Biochemist: The residue that stands out at this site is a tryptophan in a loop of the target, an amidase from Bacteroidota. A large, mostly nonpolar ring like that gives a small binder something to hold. Here are the two chains.
Target: MREQLIKQARSQLYVQEWPIKNNRGPGVKKYLNSVGLGEGYAWCMAFIYWCVQEVCNDYGVQNPLQKTGGVLAQWNGSKVLRVDKPEKGDVFIMDFGKGLGHAGIIVDVEGDVITTIEGNTNDEASREGYIVAEKKRKIKSINKGFIRVFNK
Starting binder, 71 residues: QLPSMAELRRELRALRREIEAGNIDPERYVNLIVQANRALVEAKRRGADPGEIRRLERAIEALERAAEENQ

The predicted pose of the binder on its target:
Amino acid sequence: MREQLIKQARSQLYVQEWPIKNNRGPGVKKYLNSVGLGEGYAWCMAFIYWCVQEVCNDYGVQNPLQKTGGVLAQWNGSKVLRVDKPEKGDVFIMDFGKGLGHAGIIVDVEGDVITTIEGNTNDEASREGYIVAEKKRKIKSINKGFIRVFNK
Amino acid sequence: QLPSMAELRRELRALRREIEAGNIDPERYVNLIVQANRALVEAKRRGADPGEIRRLERAIEALERAAEENQ
């Protein structure tokens, strides 16, 4: 199931907002709808939930994530899924304070660097703020923790 | 199977003209952007002609600008 989650996330690479910089568009809308939201919200967690839900639908199992677009709400609601060491298929969580956070799907781990697929990335000055993008991040930059969605 | 970079540039320009004419198709826009970015990644990986890569990048940028300006 982890490899299927990675495949699902890769299938969404370069899905973009329409119009850009407004948290709207047919791809973004489907992510937000999966957590019960309309367009116009930050969508990084909604993207993750949608990817996991699609994999769970294919396997006929319940989604282990909380149905929320809130990054820190997901962290708080998924205590039993928390892990200390990141692996492929895990979700990273960052906390920016003031109820703001960011999250993404880990698709590779090499030394102290993770490769991720992210929607609505926290670097809003770049194109990555409005597109599903692959990024590299140091494990040390992940200040909140990791969630293991699937054990196999 | 991705269209060629030349085919993608033609489609990007055609869609840009439709947007500028007020003919909005968000699903076609998103699908074409996905294909064009995948073709860029593939072309860069294979060491394709830098001039062709840059022309495709400019076509994507022009489409994004038209979409933003005509919303």
The tryptophan is Trp18. What surrounds it, and how does the starting binder meet it?

Structural biologist: Trp18 belongs to a loop stretch running from Leu13 to Ile20 of the target, with Pro26 and Arg127 on nearby helices. The binder approaches with helices 2 and 3. Its Ile19, Ile24, Pro26, Tyr29 and Ala67 all touch Trp18. Further along helix 2, Asn37 and Arg38 reach the target's Tyr14, while Glu64 on helix 3 forms a salt bridge with Arg127. Everything here, structures and outcomes alike, is computed; nothing has been measured.

Biochemist: Start on helix 2, then, with asparagine 37 to methionine. Does the template change?

Structural biologist: No, this substitution is predicted to be tolerated, with no real gain or loss, so the template stays. Asn37 lies against the target's Tyr14 and hydrogen-bonds to Arg127. Met37 keeps the first contact and gives up the second. Perhaps its larger nonpolar surface against Tyr14 makes up for the lost polar contact.

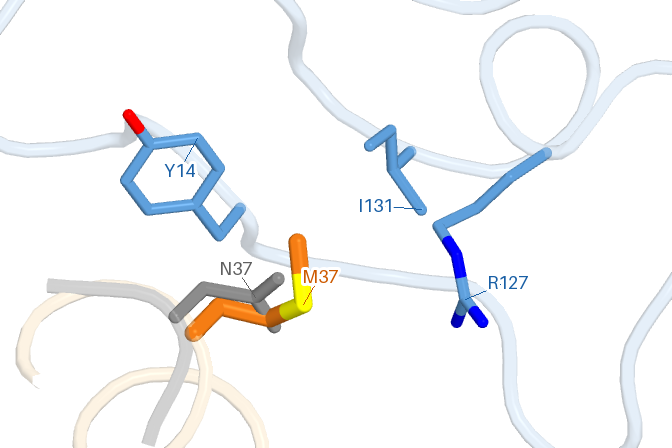
Asparagine 37 to methionine, with the old side chain in gray, the new one in orange, and the target's Tyr14, Arg127 and Ile131 in blue. Only one of the repeated predictions is pictured each time, with dashes for its possible hydrogen bonds; the discussion ignores those that don't recur across predictions.

Biochemist: Next, four substitutions together: isoleucine 24 to tryptophan, proline 26 to leucine, arginine 38 to tryptophan and alanine 67 to valine.

Structural biologist: The combination is predicted to be strongly damaging, and the template is kept. In the template, Ile24, Pro26 and Ala67 surround the target's Trp18, and Arg38 hydrogen-bonds to the backbone of Ser11 while resting on Tyr14. The variant has no reliably predicted placement, so its new contacts cannot be read. Losing arginine's polar reach may contribute, but nothing here separates the four.

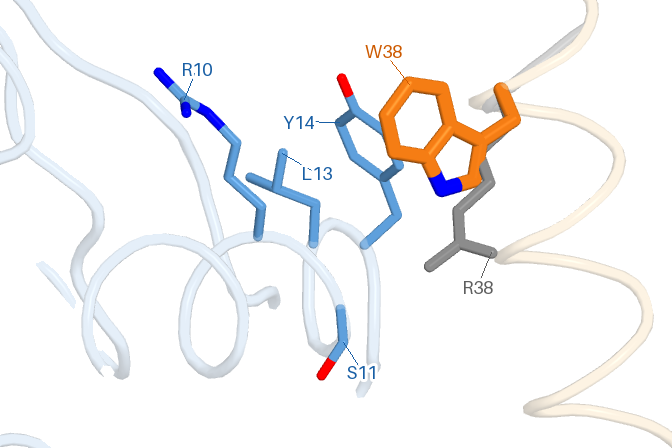
Arginine 38 to tryptophan, laid onto the earlier design's pose, near the target's Arg10, Ser11, Leu13 and Tyr14.

Biochemist: What about the binder's proline 26 to tryptophan, by itself?

Structural biologist: That comes out far behind in the prediction, so the template stands. The binder's Pro26, on helix 2, touches both Trp18 and the target's own Pro26. With tryptophan there, the model finds no dependable binding position. A likely reason is size: a compact side chain is replaced by a very bulky one at a close contact.

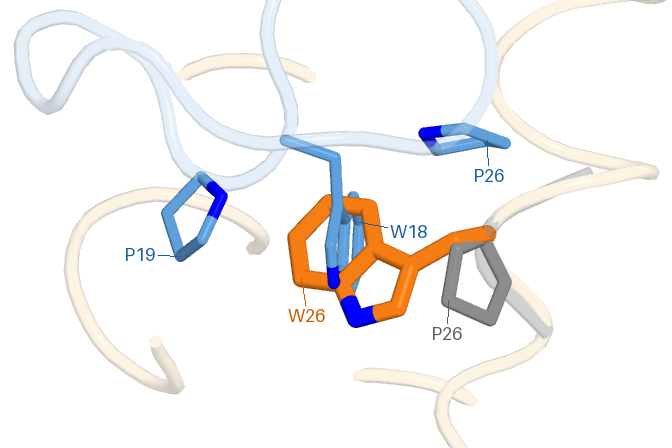
The binder's proline 26 to tryptophan, laid onto the earlier design's pose, near the target's Trp18, Pro19 and Pro26.

Biochemist: Move to the middle of helix 2: isoleucine 33 to tyrosine, alone.

Structural biologist: Predicted binding is greatly reduced, and the template is unchanged. Ile33 sits against the target's Gln16. The pose with Tyr33 is too uncertain to show what replaces that contact. Tyrosine is larger and may not fit among the template's present neighbors, an explanation that depends on those neighbors staying as they are.

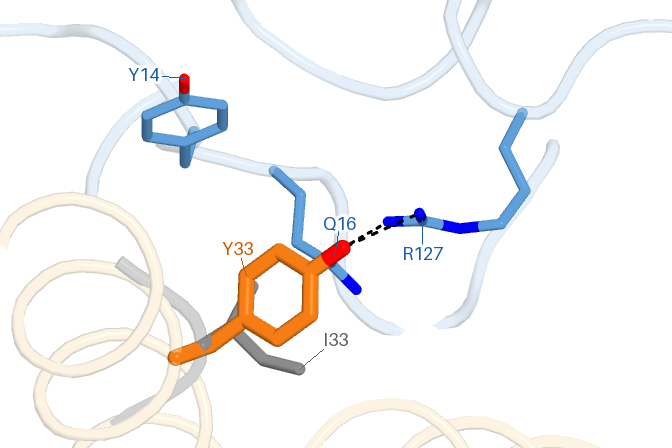
Isoleucine 33 to tyrosine, with the target's Tyr14, Gln16 and Arg127.

Biochemist: Back to position 37, this time asparagine to lysine.

Structural biologist: This one is predicted to be severely harmful, and we keep the template. Asn37 contacts Tyr14 and hydrogen-bonds to the target's Arg127; the lysine variant has no trustworthy pose. Charge offers a plausible reason: lysine brings a positive charge towards an arginine that is already positive.

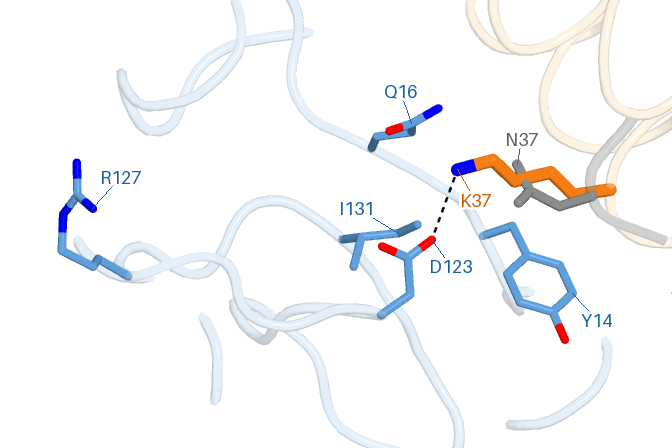
Asparagine 37 to lysine, with the target's Tyr14, Gln16, Asp123, Arg127 and Ile131.

Biochemist: And at the C-terminal end, glutamine 71 to isoleucine?

Structural biologist: Damaging, according to the prediction, though less drastically; the template remains. Gln71 lies against the target's Pro19, and the position of Ile71 is not predicted with confidence. A nonpolar side chain might have been expected to suit a proline, so the contacts do not explain the loss.

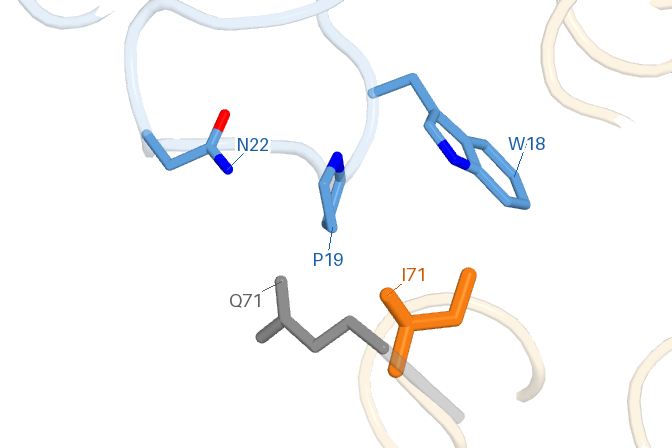
Glutamine 71 to isoleucine, with the target's Trp18, Pro19 and Asn22.

Biochemist: Now another set of four: isoleucine 33 to tyrosine, valine 34 to alanine, asparagine 37 to methionine and glutamate 64 to arginine.

Structural biologist: Together they come out ahead in the prediction, and all four enter the template. Tyr33 rests on the target's Gln16, as Ile33 did. Ala34 touches Tyr14 as well as Val15, and Met37 stays against Tyr14. Arg38 gains a hydrogen bond to the backbone of Leu13.

There are costs: Glu64's salt bridge with Arg127 is gone, and Arg64 places a second positive charge near it. Tyr33 fared badly alone, so its companions matter. The smaller Ala34 may make room, but the set does not show which substitution deserves the credit.

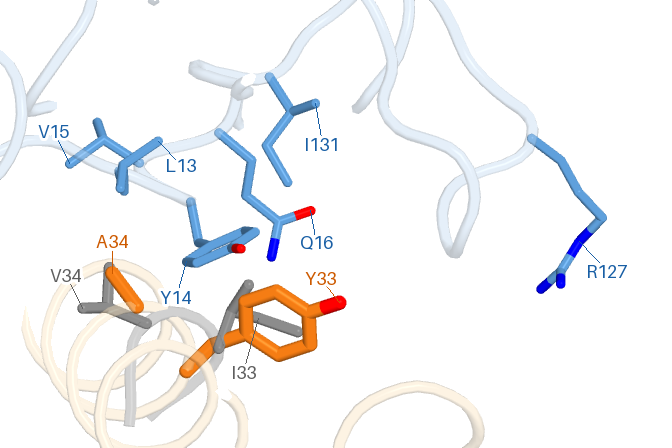
Valine 34 to alanine and isoleucine 33 to tyrosine, with the target's Leu13, Tyr14, Val15, Gln16, Arg127 and Ile131.

Biochemist: With that template, try helix 3: alanine 67 to valine.

Structural biologist: This substitution is predicted to be harmful, so Ala67 stays. Both side chains touch the target's Trp18, so the contact itself survives. Valine's extra bulk may be poorly accommodated against the ring.

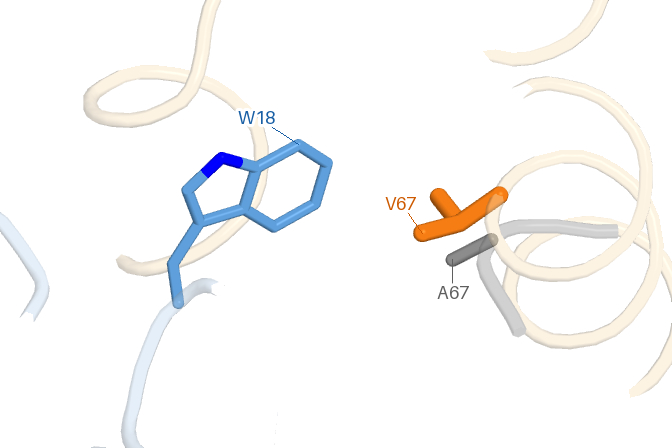
Alanine 67 to valine, beside the target's Trp18.

Biochemist: Position 34 is now alanine. What does glutamate do there?

Structural biologist: Predicted binding falls sharply, and the template keeps Ala34. That alanine sits against the target's Tyr14 and Val15. No firm pose emerges for Glu34. A larger, charged side chain is probably unwelcome at a small, largely nonpolar contact.

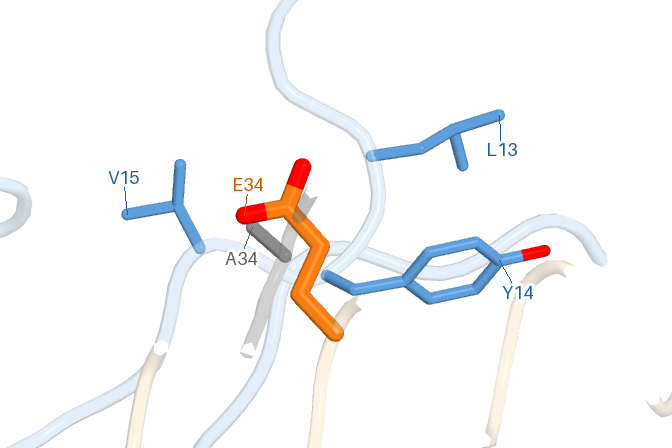
Alanine 34 to glutamate, with the target's Leu13, Tyr14 and Val15.

Biochemist: Here is a group spread along the interface: isoleucine 24 to valine, the binder's proline 26 to alanine, glutamate 27 to leucine and methionine 37 to isoleucine.

Structural biologist: As a group they are predicted to be highly damaging, and none is carried forward. In the template, Ile24 and Pro26 touch Trp18, Glu27 lies against the target's Pro26, and Met37 covers Tyr14. The variant's pose is unreliable. Trimming the side chains at 24 and 26 could weaken the hold on Trp18, but the blame cannot be divided.

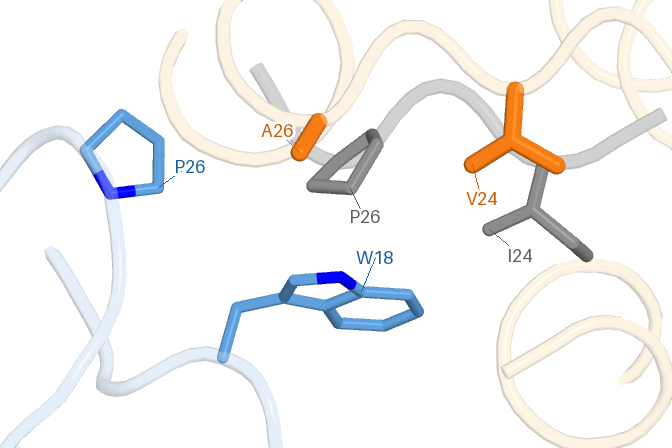
The binder's proline 26 to alanine and isoleucine 24 to valine, with the target's Trp18 and Pro26.

Biochemist: If a negative charge fails at position 34, what about a positive one, alanine 34 to arginine?

Structural biologist: It is also predicted to be strongly harmful; the template does not move. Ala34's contacts with Tyr14 and Val15 are again replaced by an arrangement the model cannot pin down. Since both charges fare badly, the sign seems less important than having a long, charged side chain there at all.

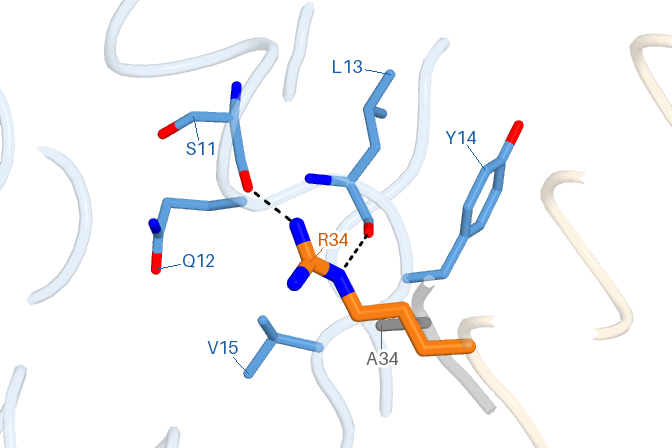
Alanine 34 to arginine, with the target's Ser11, Gln12, Leu13, Tyr14 and Val15.

Biochemist: Tyrosine 29 is also on helix 2. Can threonine replace it?

Structural biologist: Not without a cost: predicted binding is reduced, and Tyr29 stays. The tyrosine hydrogen-bonds to the target's Gln16 and lies against Trp18. Thr29 still touches Trp18 but loses the hydrogen bond. It also lacks an aromatic ring, which probably makes it a poorer partner for tryptophan.

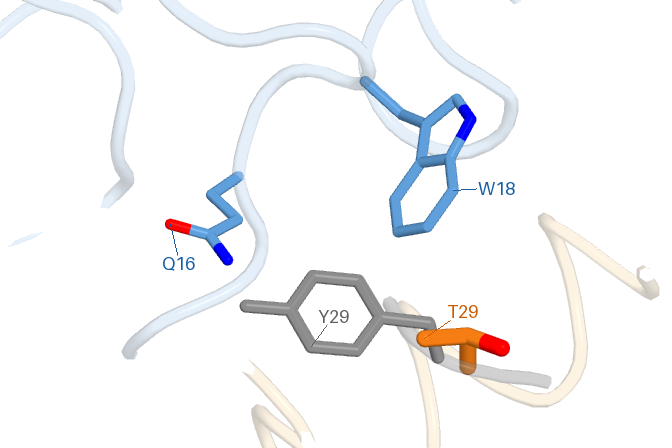
Tyrosine 29 to threonine, with the target's Gln16 and Trp18.

Biochemist: One more at position 34, polar but uncharged: alanine to glutamine.

Structural biologist: This variant comes out behind in the prediction, though not as far as the charged ones, and the template holds. Gln34 keeps the contacts with Tyr14 and Val15, and its side chain adds hydrogen bonds to the backbone of Ser11 and Leu13. Meanwhile, Arg38 loses its own hydrogen bond and packing at Leu13. The larger glutamine may be crowding Arg38 out, so new hydrogen bonds need not mean a net gain.

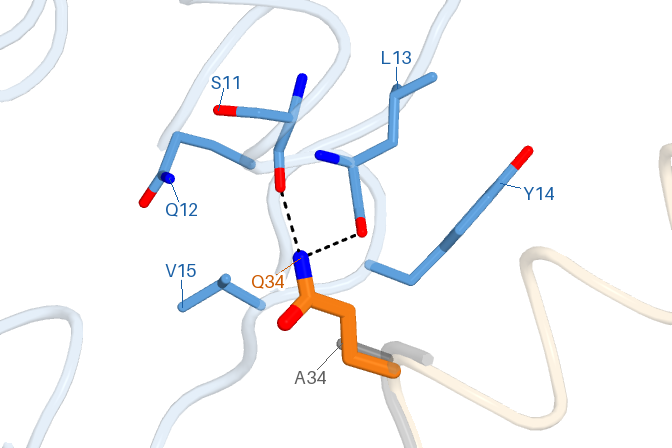
Alanine 34 to glutamine, with the target's Ser11, Gln12, Leu13, Tyr14 and Val15.

Biochemist: Return to position 67, where valine did poorly. What about alanine to serine?

Structural biologist: Here the substitution is predicted to be advantageous, and Ser67 joins the template. Ala67 only touched Trp18; Ser67 hydrogen-bonds to it. The binder's Pro26 also regains contact with the target's Pro26. Serine is small and polar, so it plausibly adds a hydrogen bond with little added bulk.

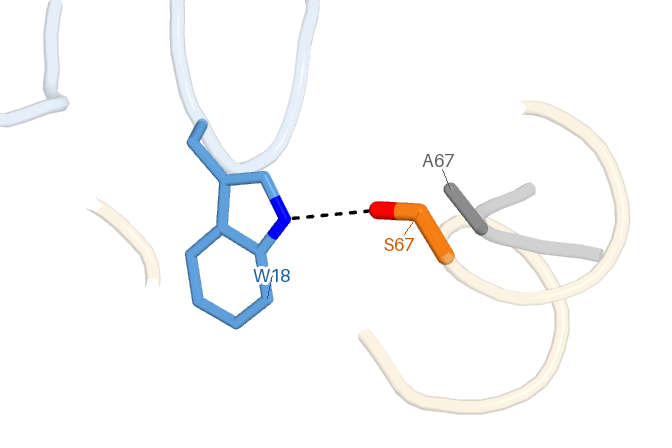
Alanine 67 to serine, beside the target's Trp18.

Biochemist: Now four at once: tyrosine 29 to valine, alanine 34 to methionine, glutamate 68 to tyrosine and glutamine 71 to tryptophan.

Structural biologist: The set is predicted to be very damaging, and the template is retained. Tyr29 and Gln71 both touch Trp18, Ala34 meets Tyr14 and Val15, and Glu68 has only a marginal contact with the target's Ile20. None of the replacements has a dependable position. Removing one aromatic residue and enlarging three other side chains may upset the fit, but the individual effects stay hidden.

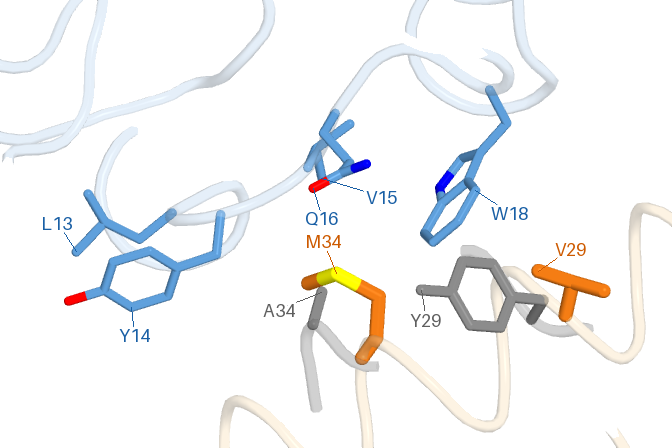
Alanine 34 to methionine and tyrosine 29 to valine, with the target's Leu13, Tyr14, Val15, Gln16 and Trp18.

Biochemist: Met37 faces a tyrosine. Would phenylalanine serve better?

Structural biologist: The prediction says no: methionine 37 to phenylalanine is harmful, and Met37 remains. Both side chains rest against the target's Tyr14, so the listed contacts do not account for the drop. Phenylalanine's rigid ring may simply adapt less well than flexible methionine.

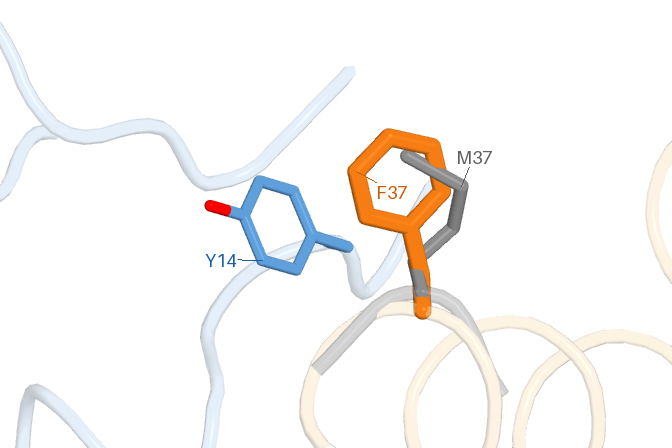
Methionine 37 to phenylalanine, beside the target's Tyr14.

Biochemist: And the binder's proline 26 to glycine, the smallest option?

Structural biologist: Predicted binding is severely reduced, so Pro26 is kept. Its contacts with the target's Trp18 and Pro26 shrink almost to nothing, and Ser67 loses its hydrogen bond to Trp18. Glycine has no side chain to fill the space, which is the likeliest reason.

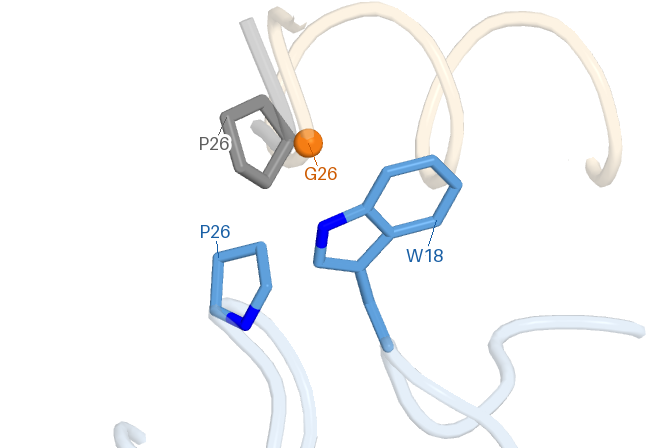
The binder's proline 26 to glycine, with the target's Trp18 and Pro26.

Biochemist: Finally, a neighbor of Ser67: alanine 66 to valine.

Structural biologist: This is predicted to be helpful, and Val66 enters the template. Neither alanine nor valine makes a steady contact with the target. Elsewhere, Tyr29 regains its hydrogen bond to Gln16. Any benefit is therefore probably indirect, and the contacts do not show how it arises.

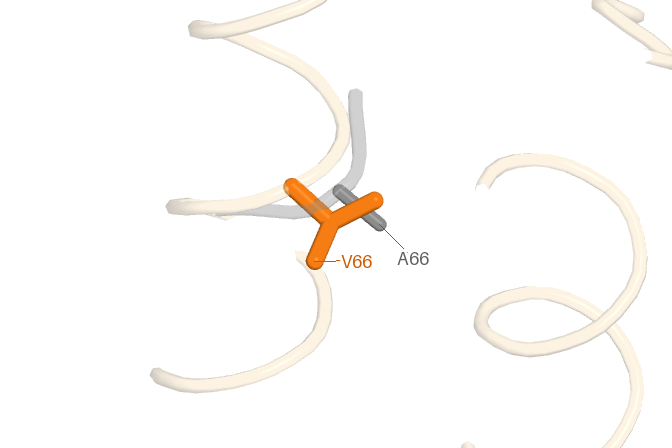
Alanine 66 to valine on helix 3, with no target residue close enough to be drawn.

Biochemist: So which design leads overall?

Structural biologist: The one carrying Tyr33, Ala34, Met37, Arg64, Val66 and Ser67. It is predicted to be far better than the starting binder, with a confidently predicted interface. Whether it really binds is unknown.
Best design: QLPSMAELRRELRALRREIEAGNIDPERYVNLYAQAMRALVEAKRRGADPGEIRRLERAIEALRRVSEENQ

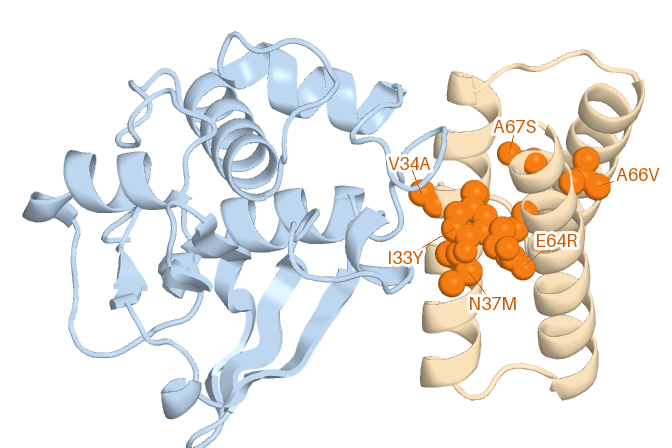
The whole final complex, with the target in pale blue, the binder in pale orange, and the side chains that differ from the start as orange spheres.

Biochemist: What does this target want from a binder?

Structural biologist: Above all, the predictions favor a close fit around Trp18. Keep proline at binder position 26: tryptophan and glycine each fail badly alone, and leucine and alanine fail within groups. Keep tyrosine at 29, where an aromatic ring can meet Trp18 and a hydrogen bond can reach Gln16. At 67, favor small, polar serine over bulkier valine. Ile24 also touches Trp18, but its replacements were tried only in groups.

Around Tyr14, the predictions favor small alanine at 34 and flexible, nonpolar methionine at 37. Avoid charge at 34, and do not count on glutamine's extra hydrogen bonds to rescue it. Avoid lysine at 37; phenylalanine is also disfavored. Arg38 is worth keeping for its hydrogen bonds to the backbone of Ser11 and Leu13, though its only replacement came in a group.

Biochemist: And the less certain positions?

Structural biologist: Tyr33 is favored only alongside its companions, never by itself. Arg64 arrived in that same set, so its positive charge near Arg127 is no recommendation; in the final model, Glu68 supplies the salt bridge to Arg127. Gln71 is better kept than changed to isoleucine, for reasons the contacts leave open. Val66 is a reminder that a residue away from the target can still matter to the prediction.